Student: A phenylalanine on a loop of our target, a flavin reductase like domain-containing protein, has several side chains of a nanobody gathered around it.

The target is: MRLPINEEITYAYPGMVAVVTSRYNGKQNIMASGWHTYIGSSPGIYGISLRKETYSYELIEQSGAFGVHFMPARCSEMIQAVGTFSGRDVDKFDKFNISYDDGLKADIPVLTDAYFSYECRTMNITTYGDHEWIAGEIVQRYKDNDFFLENGLPDFAKLEIPLYLGRSTYRTLNQSTEEKIHLLHLNK

The starting nanobody is: QVQLVESGGGLVQAGASLRLSCAASGSYDSNGVVRLGWYRQAPGKQRELVAAIYLGIDITNYADSVKGRFTISRDRAKNMVYLQMNSLKPEDTAVYYCNFNAVDLEFSRSSWGQGTQVTVSS

Predicted structure:
Amino acid sequence: MRLPINEEITYAYPGMVAVVTSRYNGKQNIMASGWHTYIGSSPGIYGISLRKETYSYELIEQSGAFGVHFMPARCSEMIQAVGTFSGRDVDKFDKFNISYDDGLKADIPVLTDAYFSYECRTMNITTYGDHEWIAGEIVQRYKDNDFFLENGLPDFAKLEIPLYLGRSTYRTLNQSTEEKIHLLHLNK
Amino acid sequence: QVQLVESGGGLVQAGASLRLSCAASGSYDSNGVVRLGWYRQAPGKQRELVAAIYLGIDITNYADSVKGRFTISRDRAKNMVYLQMNSLKPEDTAVYYCNFNAVDLEFSRSSWGQGTQVTVSS
């Protein structure tokens, strides 16, 4: 039986973890975010939530651009590392051997191991309590077609998707995960 | 919750040395990595990083202005963090703060000490 609680809990997990990249004036960073979502579709708009003190916020505020990447589950250790260490203390790309290309439309690193990525240009930044909500127009998309079926769904024979639970803990969506299909409009 | 108490500040002449100490108390029971640091704030200026060290991994960071003069270290047995400050300059005059920070994606815990004054006369 559920009960009302007074604890301030942010356990909206499990969720997809986005890996966010940024670059400004020859400096670049990479971090993990569980607080992100698609916002609009015409044009495509993606949002991320960051604290002002993060190195990524500093770079994004000045550059007006950021990358959003979704990584296969085999990258979960890298996801955890970039979501733990500060880019002010270490070059995470070098320290963790992270492979990337330069963006096509925005000056940001684009991770080569992502199954899905966005290049975003910042539209606005809005303060919500202790976080900044950064909304960006998607100006370039990337997809690794080897990880997807022709109908556009993930091919879980090849792709395993990491879901973050909090406390450095991940669960994997994969081929063994139960799938249900609801065709609610079928009549005979 | 972690509590931090700084000590070792004072008035010294340029070229002298000081060692700041930070006593950490309370417990942290986290799977996350812990970052310990020293920050400083001079009058009319923003707080800036001086030095940081991570527990259990070989990562340190020093502000450019203190590289080669300051050394951050930790005594794990005594639960102490130190900042050895050599060849002090008047520009090093500030209140020095000890900082504890543990980050695990969106899960962040941070604690600050009360600060200790360092004044370097010319």

Numbering runs sequentially along each chain, without an antibody scheme. How do they meet?

Tutor: Every structure and outcome here is a computed prediction, and no binding has been measured. That phenylalanine is the target's Phe85, which with nearby Asp89 faces CDR1 and CDR2. CDR3 reaches a neighbouring patch around the target's Ala32, Trp35, Gln80 and Tyr164. We compare each variant with the reference, meaning the best design so far.

Student: Does V103T with L105I, both in CDR3, reduce binding?

Tutor: No, predicted binding holds. Like the valine, Thr103 only grazes the target's Gly83 and Thr84. Ile105 loses leucine's side contact with target Val17, but stays against Ala32, Gln80 and Tyr164 and keeps the backbone hydrogen bond to Gly83. That pocket seems to accept either greasy shape. The reference stays.

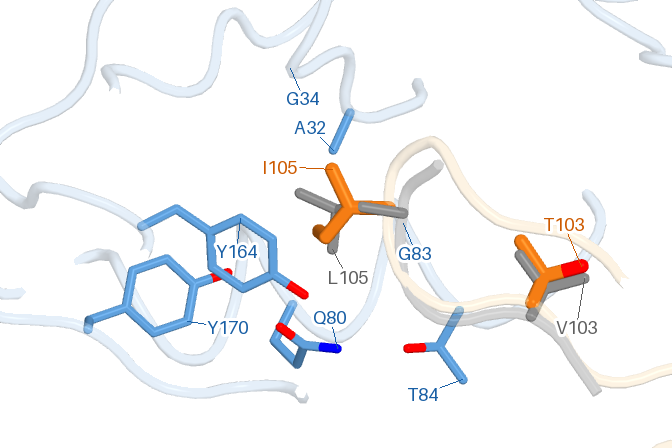
L105I and V103T near target Ala32, Gln80, Thr84 and Tyr164, with old side chains gray, new ones orange and target residues blue. Here and below, any dashes link polar atoms that lie close in one sampled model; the text counts only contacts that most of the models share.

Student: Classify Y54S with S108G as affinity-enhancing, affinity-reducing or neutral.

Tutor: Strongly affinity-reducing, by prediction, with no reliable pose. In CDR2, Tyr54 lies against the target's Phe85 and hydrogen-bonds to Asp89 and the Ser86 backbone. Serine probably cannot span that distance. Ser108 in CDR3 only brushes target Arg51, though glycine could also loosen the loop.

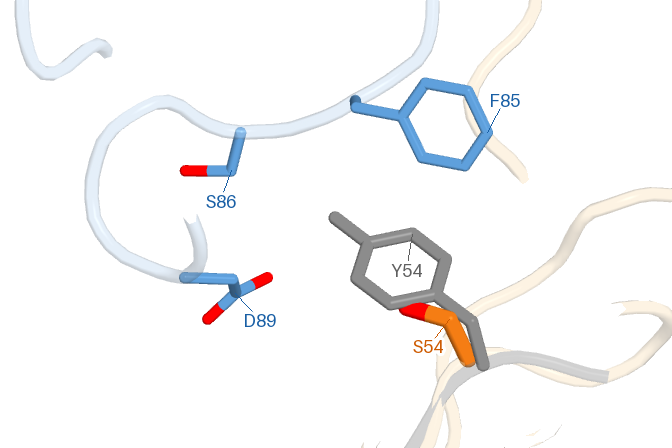
Y54S laid onto the reference pose, beside target Phe85, Ser86 and Asp89.

Student: Is V103T with E106D a gain or a loss?

Tutor: Seemingly a gain in predicted binding, and it becomes the reference. Asp106 gives up glutamate's hydrogen bond to target Tyr13 but keeps those to Ser33 and the backbone of Gly34 and Trp35. Thr103 remains peripheral. The shorter acid may sit more neatly against those backbone groups, but no new contact explains the gain, and neither swap appears alone.

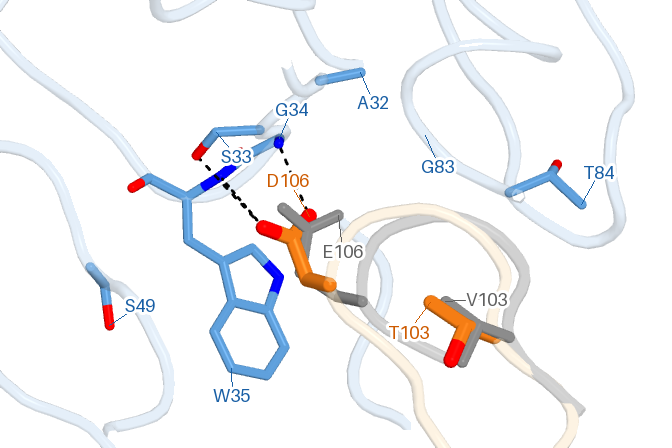
E106D and V103T beside target Ser33, Gly34, Trp35 and Thr84.

Student: Is R35F with D104S an improvement over the reference?

Tutor: No, it is a long step backward in the prediction, leaving no trustworthy pose. Arg35 in CDR1 forms a salt bridge with the target's Asp89, which phenylalanine cannot make. Asp104 in CDR3 hydrogen-bonds to target Gln80, Tyr164 and Ser168, probably too much for one serine hydroxyl to replace. Either loss could be responsible.

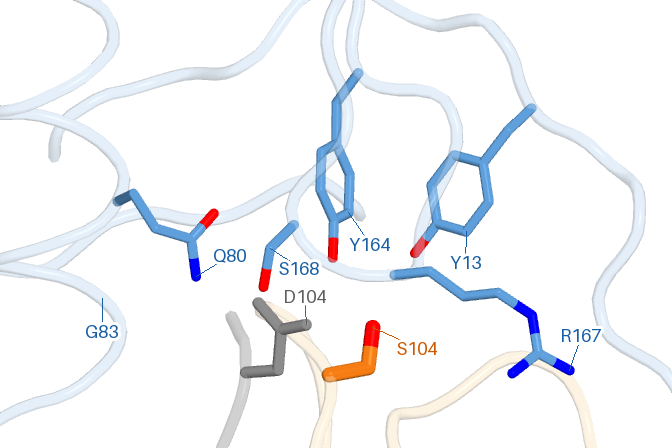
D104S among target Gln80, Tyr164 and Ser168.

Student: If we make I57F and L105I, do we lose affinity?

Tutor: No, we are predicted to gain it, and both swaps carry forward. Phe57 in CDR2 takes over isoleucine's contact with target Phe85, plausibly offering a broader surface. Ile105 trades the target's Val17 and the Gly83 hydrogen bond for contact with Ile79 and Gln80. The binder's Asn31 and Thr103 gain hydrogen bonds to the backbone of target Arg167 and Thr84, respectively, while Asp106 loses its bond to Trp35. The earlier neutral variant containing L105I hints at Phe57 as the cause, without proving it.

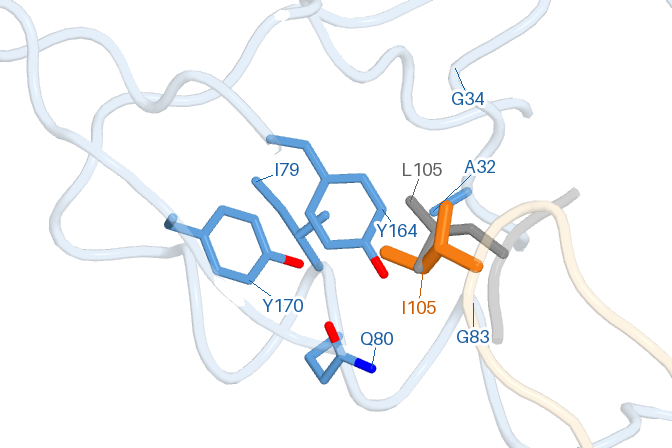
L105I among target Ala32, Ile79, Gln80, Gly83 and Tyr164.

Student: For I59L with D106I, which way does binding move?

Tutor: Sharply downward in the model, and the pose shifts. Leu59 in CDR2 keeps the target's Phe85 but loses Lys95. Ile106 cannot hydrogen-bond to the target's Gly34 backbone as aspartate does, and moves from Trp35 to Thr10, Tyr11 and Tyr164. The binder's Asp104 also loses its bond to target Gln80. I infer that the acid helps hold CDR3 in place.

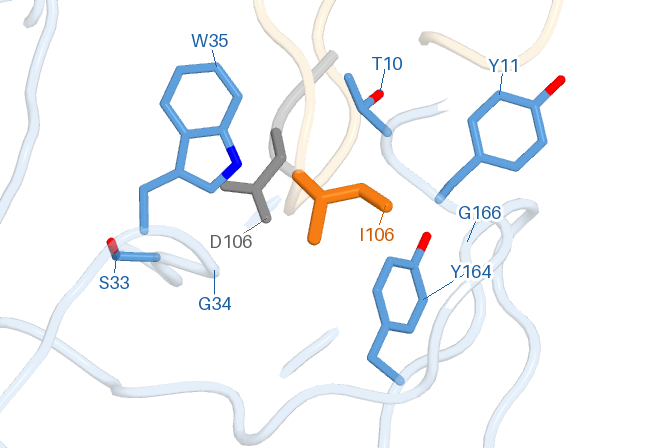
D106I with target Thr10, Tyr11, Gly34, Trp35 and Tyr164.

Student: Does N31G with N101R reduce binding?

Tutor: No, it is expected to hold, so the reference stands. Gly31 in CDR1 gives up asparagine's contact and hydrogen bond with target Arg167, while position 101 in CDR3 makes no lasting contact as either residue. Asn31 looks dispensable, at least in this pairing.

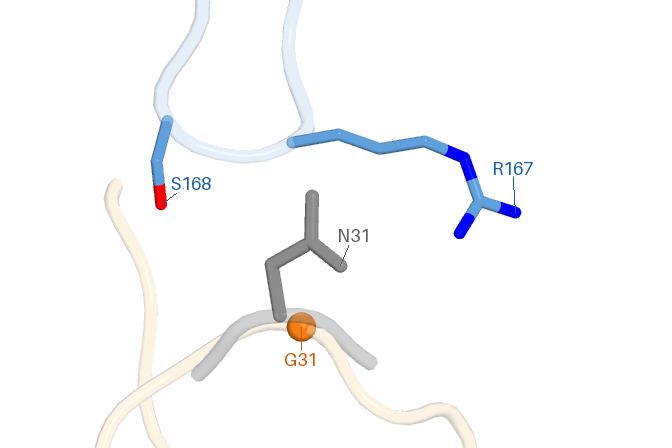
N31G near target Arg167 and Ser168.

Student: How would you classify G56E with N101R?

Tutor: As markedly affinity-reducing in the prediction. Gly56 in CDR2 has no lasting target contact, whereas Glu56 gains a salt bridge to target Arg167, and Arg101 just reaches Thr84. Thr103 loses its bond to the target's Thr84 backbone, but that also happens in the previous, neutral variant. The contacts don't explain the drop; perhaps CDR2 needs glycine's flexibility.

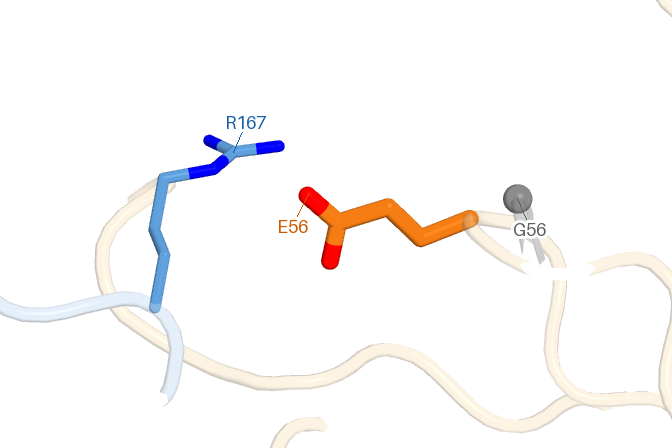
G56E near target Arg167, with the old binder laid onto the new pose.

Student: Is S30P with N101R a gain or a loss?

Tutor: Seemingly a loss of predicted affinity. Neither position holds the target, before or after. Thr103 again loses its hydrogen bond, while the binder's Asn31 and Ile105 gain backbone bonds to target Ser168 and Gly83. Proline may constrain CDR1 awkwardly, but the contacts give no clear reason.

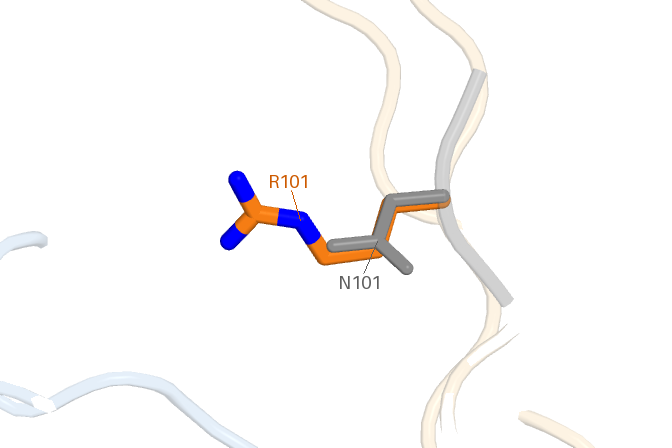
N101R, with no target residue close enough to draw.

Student: Does I59F with D104E improve on the reference?

Tutor: No, it is predicted to fall far behind, with no dependable pose. Phenylalanine adds bulk where Ile59 meets the target's Phe85 and Lys95. Glutamate keeps the charge of Asp104 but may overshoot target Gln80, Tyr164 and Ser168. Both sites could be sensitive to size, and this pair cannot separate them.

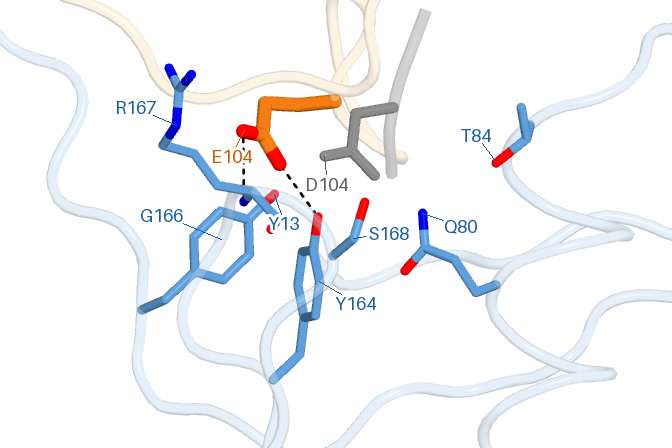
D104E among target Gln80, Tyr164 and Ser168.

Student: If we make T60K and T103Q, does affinity fall?

Tutor: No, modelled affinity is kept, and so is the reference. Position 60 in CDR2 only skims target Asp89, even as a positively charged lysine. Gln103 drops threonine's hydrogen bond to the target's Thr84 and lightly meets Thr84 and Ser86. Both look like tolerant edge positions.

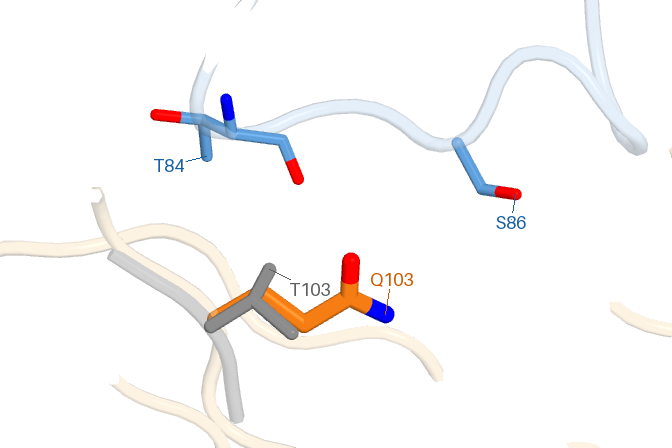
T103Q beside target Thr84 and Ser86.

Student: What direction does binding take with V33T and Y54H?

Tutor: Steeply downward, as computed, and the pose becomes uncertain. Threonine puts a hydroxyl where Val33 in CDR1 rests against the target's Thr84 and Phe85. Histidine is aromatic but shorter than Tyr54, so it may miss target Ser86 and Asp89. Both swaps plausibly weaken the greasy cover over Phe85.

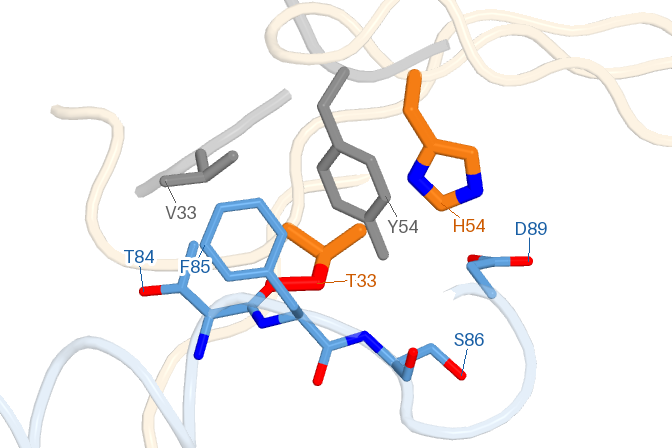
Y54H and V33T around target Thr84, Phe85, Ser86 and Asp89.

Student: Does Y54V with I105N reduce binding?

Tutor: Yes, predicted binding drops greatly, and no convincing pose emerges. Valine lacks both the ring and the hydroxyl that Tyr54 presents to the target's Phe85 loop. Asparagine brings a polar amide to the largely greasy pocket that Ile105 fills beside target Ala32, Ile79 and Tyr164. Either could be costly.

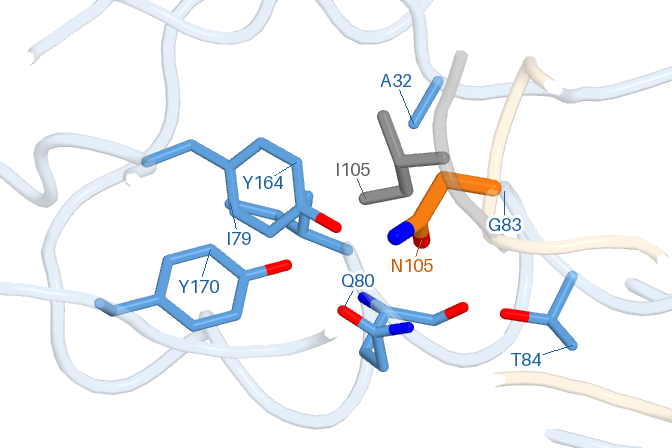
I105N laid onto the reference pose, among target Ala32, Ile79 and Tyr164.

Student: Classify Y54E with I105V.

Tutor: Heavily affinity-reducing in the model, again without a settled pose. Glutamate replaces the Tyr54 ring with a negative charge near target Asp89, which probably repels it. Val105 is just one carbon smaller than isoleucine and may underfill the pocket, but this pairing cannot show whether it is tolerated.

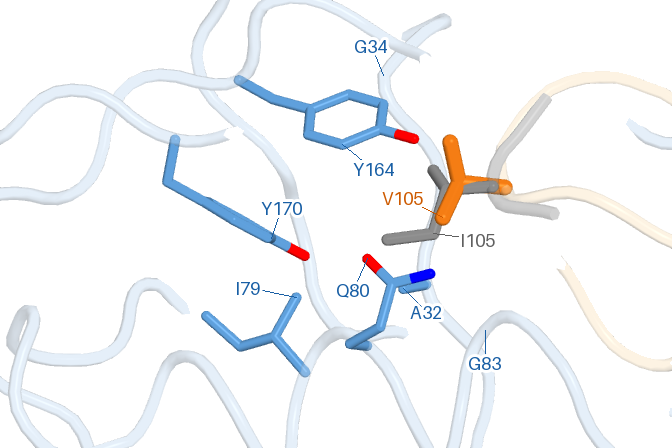
I105V laid onto the reference pose, among target Ala32, Ile79 and Tyr164.

Student: Is D29S with R35F a gain or a loss?

Tutor: Seemingly a large loss, and the prediction offers no credible pose. These CDR1 swaps remove the salt bridges from Asp29 to target Arg167 and from Arg35 to target Asp89. Both variants containing R35F fare badly, which points toward Arg35, although each removes an aspartate too.

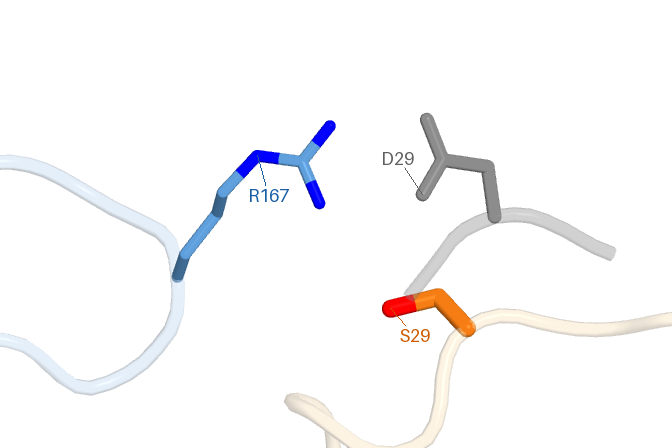
D29S laid onto the reference pose, near target Arg167.

Student: Is I105Y with D106K an improvement?

Tutor: No, it is a major predicted setback, with the pose unresolved. Tyrosine is probably too bulky for the space Ile105 occupies between the target's Ala32 and Tyr164. Lysine reverses the charge of Asp106 and cannot accept a hydrogen bond from the target's Gly34 backbone.

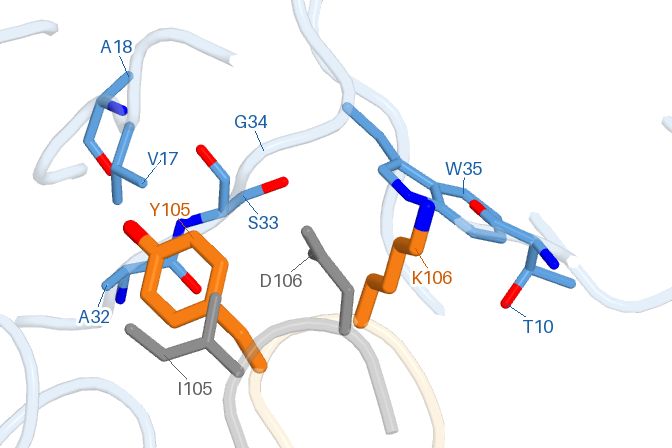
I105Y and D106K laid onto the reference pose, near target Ala32, Gly34 and Trp35.

Student: If we make D58E and T60S, do we lose affinity?

Tutor: No, it is expected to stay level, and the reference remains. Before and after, these CDR2 positions make only glancing contact, 58 with target Lys95 and 60 with target Asp89. Conservative swaps at the rim probably have little to disturb.

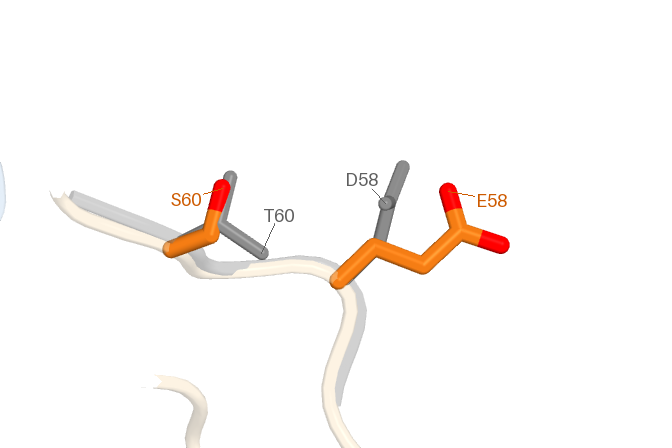
D58E and T60S, with no target residue close enough to draw.

Student: Which design comes out best overall?

Tutor: The one carrying I57F, V103T, L105I and E106D. It is predicted to bind far better than the start, though its modelled interface is only moderately confident.

Its sequence is: QVQLVESGGGLVQAGASLRLSCAASGSYDSNGVVRLGWYRQAPGKQRELVAAIYLGFDITNYADSVKGRFTISRDRAKNMVYLQMNSLKPEDTAVYYCNFNATDIDFSRSSWGQGTQVTVSS

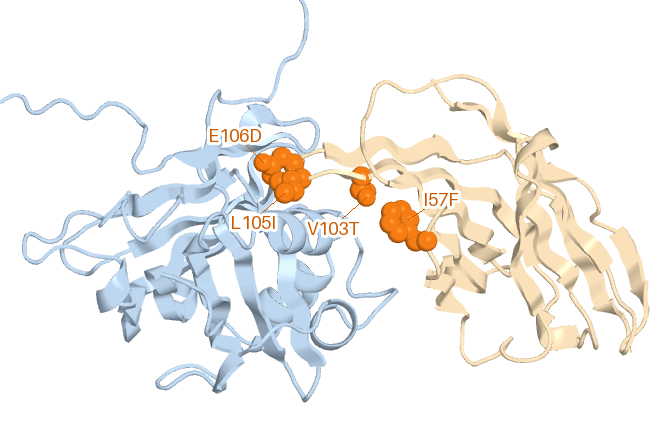
The final complex, with the target pale blue, the binder pale orange and side chains that differ from the start as orange spheres.

Student: So what does this target want from a binder?

Tutor: The predictions favor a greasy, aromatic cover for the target's Phe85, supplied by the binder's Val33, Tyr54, Phe57 and Ile59. They favor polar partners for target Asp89: Arg35, Asn61 and the Tyr54 hydroxyl. In CDR3, they favor a medium aliphatic residue, leucine or isoleucine, at 105, flanked by short acids. Asp104 engages the target's Gln80, Tyr164 and Ser168, and Asp106 its Gly34 backbone. The binder's Asp29 adds a salt bridge to target Arg167, while binder positions 31, 58, 60 and 103 appear forgiving.

Because the swaps come in pairs, individual blame remains an inference. Still, the predictions argue against replacing the binder's Tyr54, Arg35 or Asp104, putting polar or bulky residues at 105, or abandoning the acid at 106. They also advise caution with proline at 30 and with replacing the binder's Gly56, even when that adds a salt bridge.